Minibinder design against a Novosphingobium NUDIX domain protein

This site on a NUDIX domain-containing protein from an unclassified Novosphingobium posed a mixed chemical problem: aromatic side chains lay near clustered glutamates and several arginines, so a binder faced greasy surface and both signs of charge at once. All structures and effects described here are unverified predictions from a structural model, not measurements.

Target sequence: MVGRVTEPAPRRIRRAARVLLFGPDGRLLLFRYTPSWSKPFWTAPGGECDPGEDFPDAARRELLEETGIRAEPVPLDHVREDDFVTLQHEPVRSLEHFFWARTALPDIDVSGHTELERSVMLEHRWFAPDEIADWPETIFPEDIRDLIARALQSSEGIRA

Starting 88-residue minibinder: MDLEGLVQFVEAVRRILREFRALSPEERRRQGAEAKRELLRAYFRYRDELGEEAARSGELSPQQLQGVQIYMFNVLLDAYRQIDRLAQ

Modelled complex:
Amino acid sequence: MVGRVTEPAPRRIRRAARVLLFGPDGRLLLFRYTPSWSKPFWTAPGGECDPGEDFPDAARRELLEETGIRAEPVPLDHVREDDFVTLQHEPVRSLEHFFWARTALPDIDVSGHTELERSVMLEHRWFAPDEIADWPETIFPEDIRDLIARALQSSEGIRA
Amino acid sequence: MDLEGLVQFVEAVRRILREFRALSPEERRRQGAEAKRELLRAYFRYRDELGEEAARSGELSPQQLQGVQIYMFNVLLDAYRQIDRLAQ
């Protein structure tokens, strides 16, 4: 096919899905990570796609695994793309797709967390959107308020 | 700025996962703990190398450095979870 010359290796890409999960009253679920070697930070449920898994399936799986909630993730048409450059000028890319979902019942089941997660993630919180702007600890990603606004507009459009 | 520690960590994680997925289900159950230890060793090694690179360059703000560190940590958490799932 490509003769004896192999095409250049594709960029190394981490594919991940992240879900903005809204509960009653529009509060957003975030998990707090407190590794001993880093300042605490907060982020939404999510993680890397398995090989061959598309982003919506990964979003659904990660949401169920981390929260016990079965909900259908709705895409935000927002993709975070980060490039990292090596000494040999080969970029490494990270690709993260964002979704939103809603639950009427805010009780989550954390029994699906790994031993590592249980050692570094002892807390979750349902944030009011206005709490996020002045939160004293890092909330990742840094543009999460834009994502929240997009999710709320998307949710309103669906209801209309 | 040179983020070789980050790239080498991502490469190590992919190798560990690929090799683990190639094992039979019984072998995965037996070897899951060692695979997780290998992930942790790689994480701490390359996190330390990244910190040294950042200190030498001085080019990253504290916020930028934290973002890269959070990214590396998420890669670790995701890989650890994948091994747990595959080892069941």

The binder's third helix ran from the target's aromatic residues F41 and F140 to its acidic E62, E65 and E66. The first helix passed target R12, and the second met target W37. Each design was made from, and compared with, the best so far, called the parent.

Predicted binding after I70->M deteriorated sharply. In the parent, this third-helix isoleucine rested against target F41 and F140; with methionine, the binder could not be placed reliably. A compact, branched side chain probably suited those rings better than a long, flexible one.

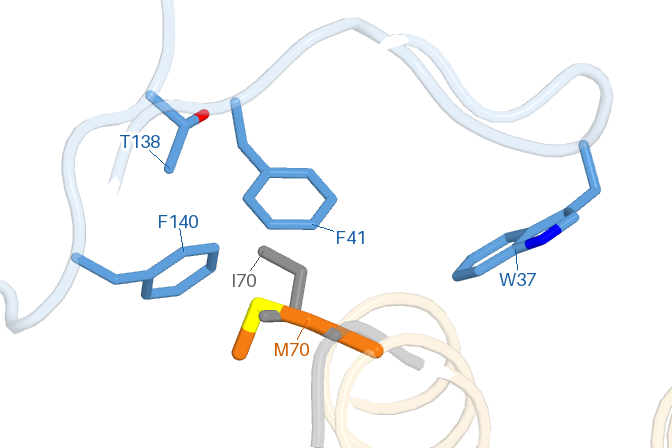
I70->M beside target W37, F41, T138 and F140, with the old side chain gray, the new one orange and target residues blue. Dashes in these pictures mark polar contacts in a single prediction; the discussion ignores those that don't recur across predictions.

When introduced into the parent, F44->V + Y80->L impaired modelled binding. Valine lost the second-helix contact with target W37, while leucine on the third helix kept target L116 but gave up T114. Both smaller side chains covered less of the target, and either could have been responsible.

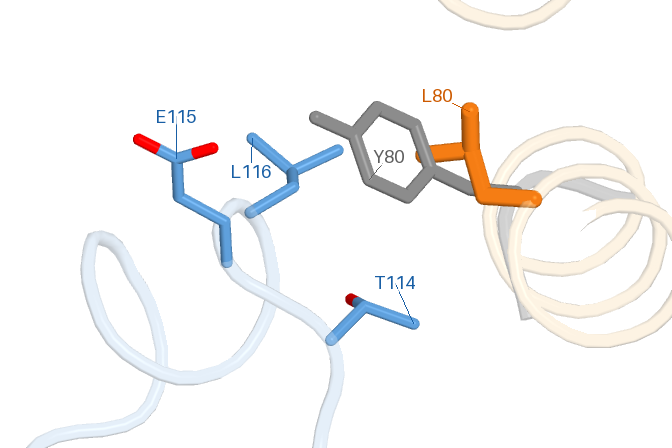
Y80->L with target T114, E115 and L116.

For I70->Q + D78->N, the computed call was far worse, and no dependable bound structure emerged. Glutamine put a polar group where isoleucine had met aromatic rings. Binder D78 had formed a salt bridge with target R14 and a hydrogen bond to the E48 backbone, and neutral asparagine could not preserve that charge pairing.

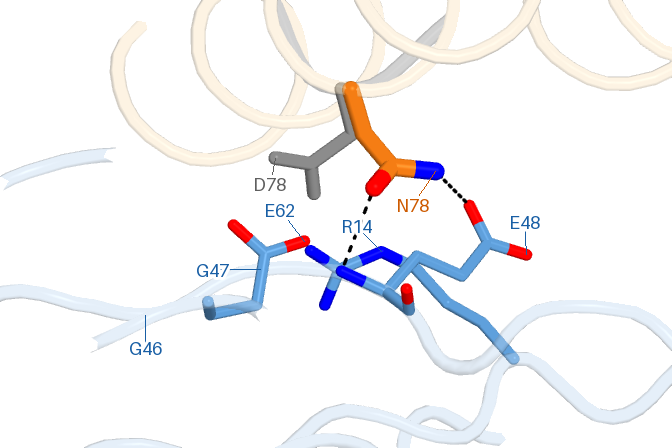
D78->N with target R14, G47, E48 and E62.

Predicted engagement of the target by the R81->H + R85->N variant waned greatly. Near the end of the third helix, R81 had paired with target E62, E65, E66 and E117, and R85 with target D50 and E65. The variant's placement was uncertain, plausibly because shorter, largely neutral side chains could not satisfy this acidic cluster.

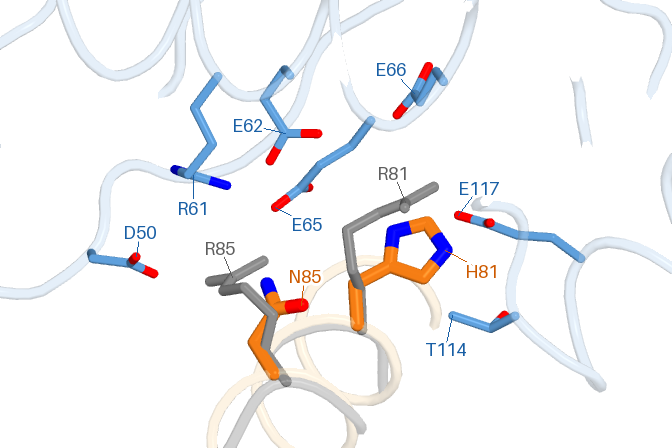
R81->H + R85->N laid onto the parent's pose, with target D50, E62, E65, E66 and E117.

Introducing F73->V was predicted to lower binding. This third-helix phenylalanine had nestled among target Y33, P35, W37, F41 and V120, whereas valine held no lasting contact. Hydrophobicity apparently did little here without the size to reach the pocket walls.

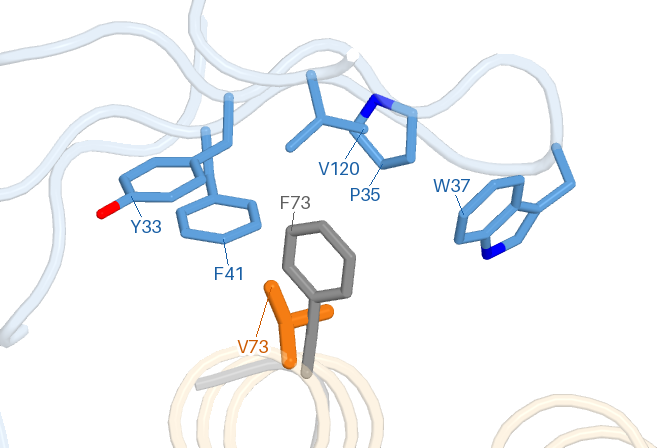
F73->V among target Y33, P35, W37, F41 and V120.

Modelled binding after D84->T improved, and the mutation was carried forward. Both side chains touched target T114 from the third helix, and binder Y71 gained a contact with target V92. Removing a negative charge near the target's glutamates may have helped, although the local contact itself did not change.

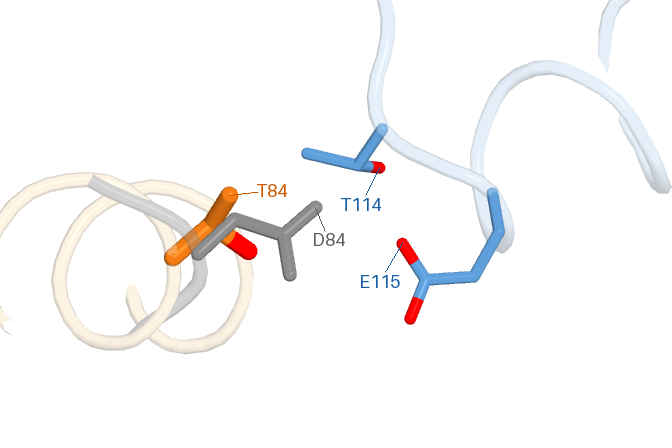
D84->T beside target T114 and E115.

In this new parent, L3->F + Q66->N + Y80->F + R85->Q severely impaired predicted binding, leaving no trustworthy arrangement of the complex. Binder L3 had touched target L87, Q66 and Y80 had hydrogen-bonded to target T138 and E115 respectively, and R85 had paired with target D50 and E65. Losing the hydroxyl or the positive charge could have mattered, but the effects could not be separated.

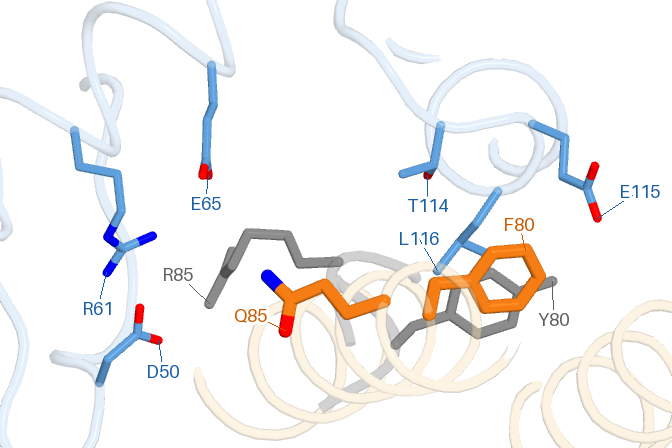
Y80->F + R85->Q with target D50, E65, T114, E115 and L116.

For E52->R + Q82->K, the computed call was no real difference, and the parent stayed. Binder position 52, on the second helix, made no consistent contact either way. At position 82, a hydrogen bond to target E48 became a salt bridge, seemingly an even trade.

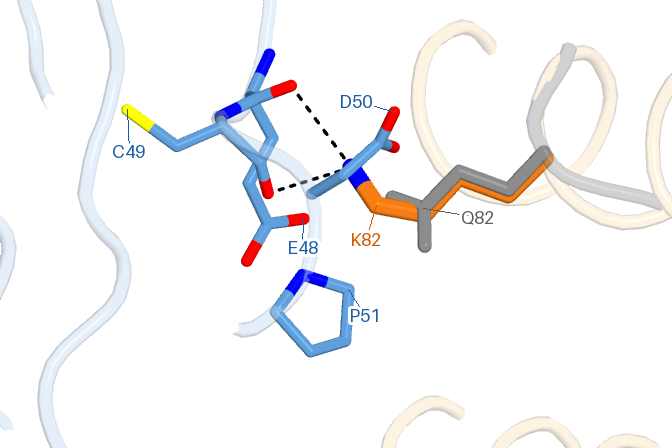
Q82->K near target E48, C49, D50 and P51.

Expected engagement by the F44->Y variant persisted essentially unchanged, and the mutation was not kept. In this parent F44 no longer touched the target steadily, and neither did tyrosine, so the added hydroxyl found no partner across the interface.

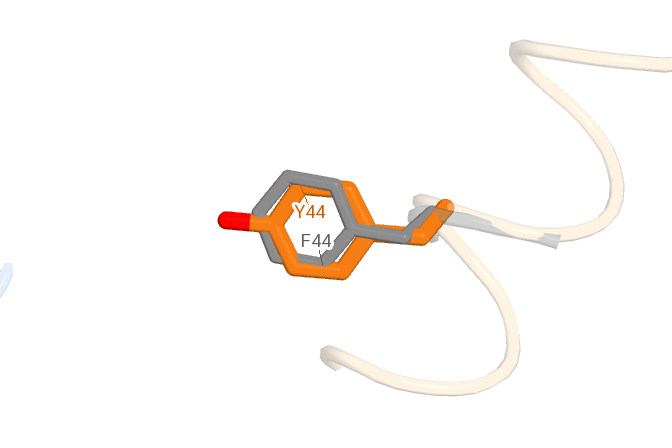
F44->Y on the binder.

Introducing L40->A + N74->F lowered predicted binding. On the third helix, N74 had only grazed target R14 and R18. Phenylalanine reached target Y33, F41 and T43, but binder F73 lost Y33 and F41, suggesting that the neighboring rings competed for space. Position 40 lay outside the interface, though alanine might have loosened the binder's own packing.

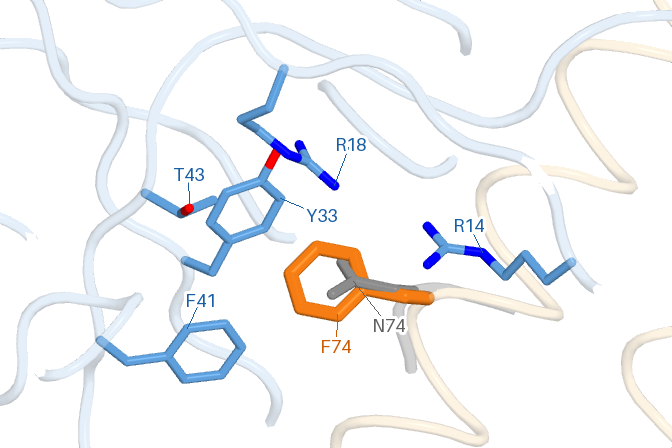
N74->F with target R14, R18, Y33, F41 and T43.

Computed binding after E52->R + N74->I improved, and both mutations entered the parent. Isoleucine settled against target F41 and F140 without costing binder F73 its contacts, while R52 again had no steady partner. A moderately sized hydrophobic group at position 74 was therefore the likelier cause, though it was not tested alone.

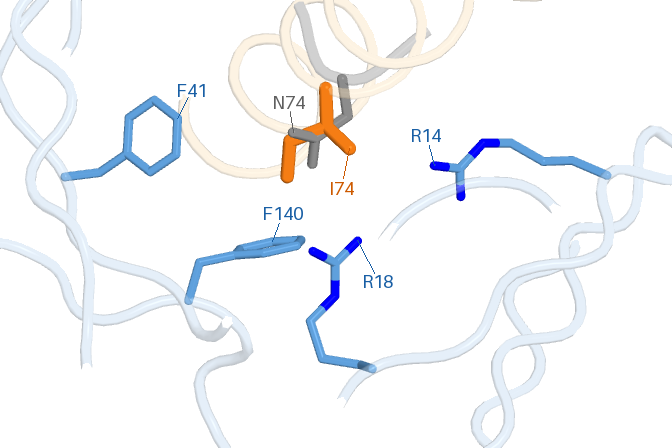
N74->I with target R14, R18, F41 and F140.

When added to that parent, R14->S + I70->L impaired predicted binding. The binder's own R14, on the first helix, had leaned on target I13, whereas serine only brushed target R12. Leucine kept target F41 and F140, but binder I74 lost F140 and binder Q66 lost T138. Even an isomer of isoleucine may have unsettled its neighbors, though serine could also have contributed.

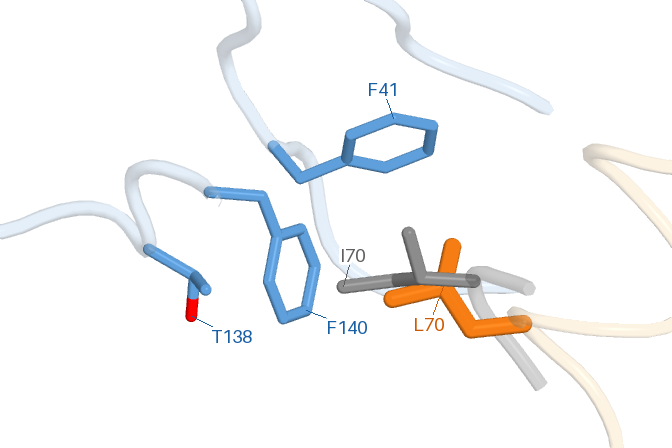
I70->L with target F41, T138 and F140.

For I70->Y + L77->Y, the modelled call was far worse. Y70 retained the aromatic contacts and added a hydrogen bond to target T43. Y77 kept target Y33, gave up L116 and hydrogen-bonded to Y33, E66 and E117. Meanwhile binder F73 lost target P35, and I74 lost target F140. Crowding and the cost of burying polar groups may have outweighed the new bonds.

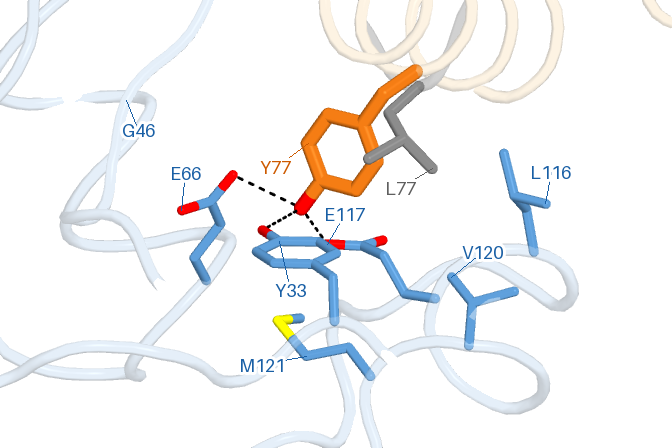
L77->Y with target Y33, E66, L116 and E117.

Predicted engagement by the L3->K + V7->N + R14->F + Q66->L variant held about level, so the parent remained. Near the binder's N terminus, positions 3 and 7 let go of target F84, T86 and V92. Position 14 moved from target I13 to R12, and L66 lost the hydrogen bond to target T138. The contacts did not explain why these losses were tolerated.

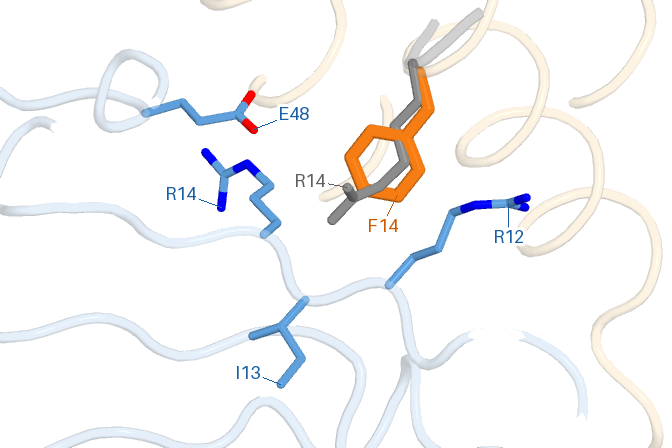
Binder R14->F with target R12, I13, R14 and E48.

Introducing L3->F + Y43->F left expected binding about the same, and neither was retained. F3 lacked leucine's contact with target F84. On the second helix, F43 still lay against target W37 without the hydrogen bond. New hydrogen bonds from binder Q66 to target S38 and the K39 backbone may have compensated.

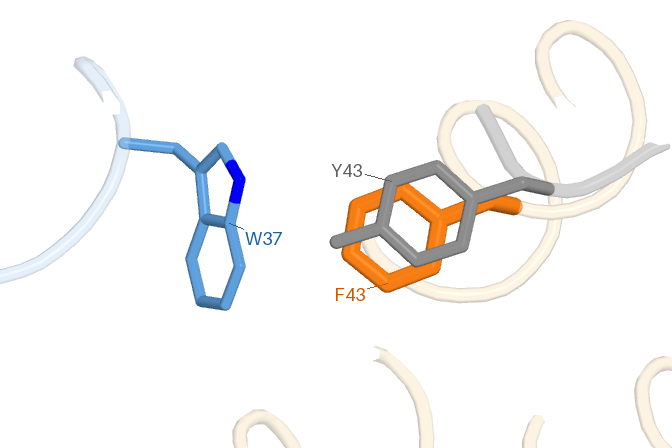
Y43->F beside target W37.

Predicted binding after V13->A + R14->E + R47->F + D48->I improved, and the whole set was kept. Binder E14 formed a salt bridge with target R12, while F47 stayed against target W37 but lost arginine's hydrogen bond to its backbone. Positions 13 and 48 had no stable target contact before or after, and binder E4 and Q8 gained contacts along the target's T86 to H89 loop. The charge reversal was a plausible cause, but was never isolated.

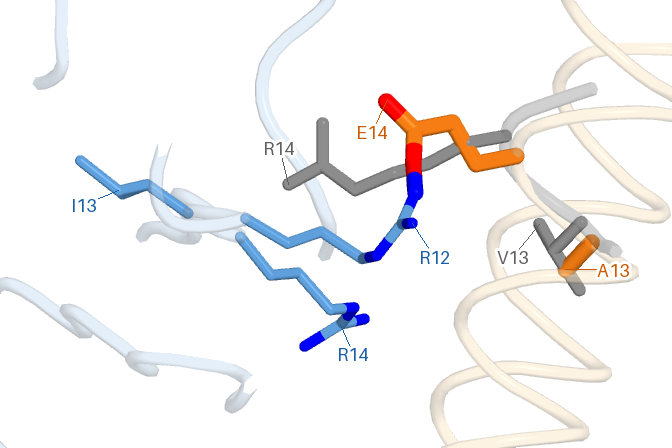
Binder R14->E + V13->A with target R12, I13 and R14.

That design was the best overall, with a confidently modelled interface and far better predicted binding than the start. It carried V13->A + R14->E + R47->F + D48->I + E52->R + N74->I + D84->T.

Final sequence: MDLEGLVQFVEAAERILREFRALSPEERRRQGAEAKRELLRAYFRYFIELGREAARSGELSPQQLQGVQIYMFIVLLDAYRQITRLAQ

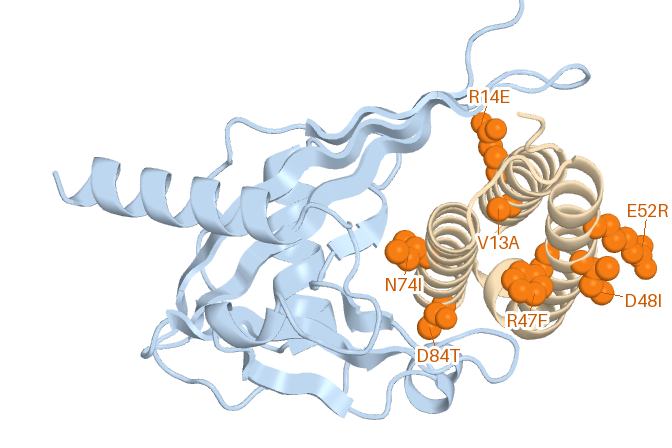
The whole final complex, with the target pale blue, the binder pale orange and side chains that differ from the start as orange spheres.

The predictions favored an interface carried by the binder's third helix. Its hydrophobic stretch did best with isoleucines at 70 and 74 against target F41 and F140, a large ring at 73, and leucine at 77 against target Y33 and L116. Its polar end did best with D78 facing target R14, tyrosine at 80, neutral threonine at 84, and arginines at 81 and 85 facing the acidic cluster. Of these, only positions 70, 73 and 84 were tested singly. On the other helices, the favored design offered glutamate at 14 to target R12 and aromatic rings at 43, 44 and 47 to target W37.

The predictions argued against replacing binder I70, shrinking F73, placing bulky rings at 74 or 77, or removing the charges at 78, 81 and 85. Binder positions 3, 7 and 82, and the hydroxyl of Y43, appeared more forgiving.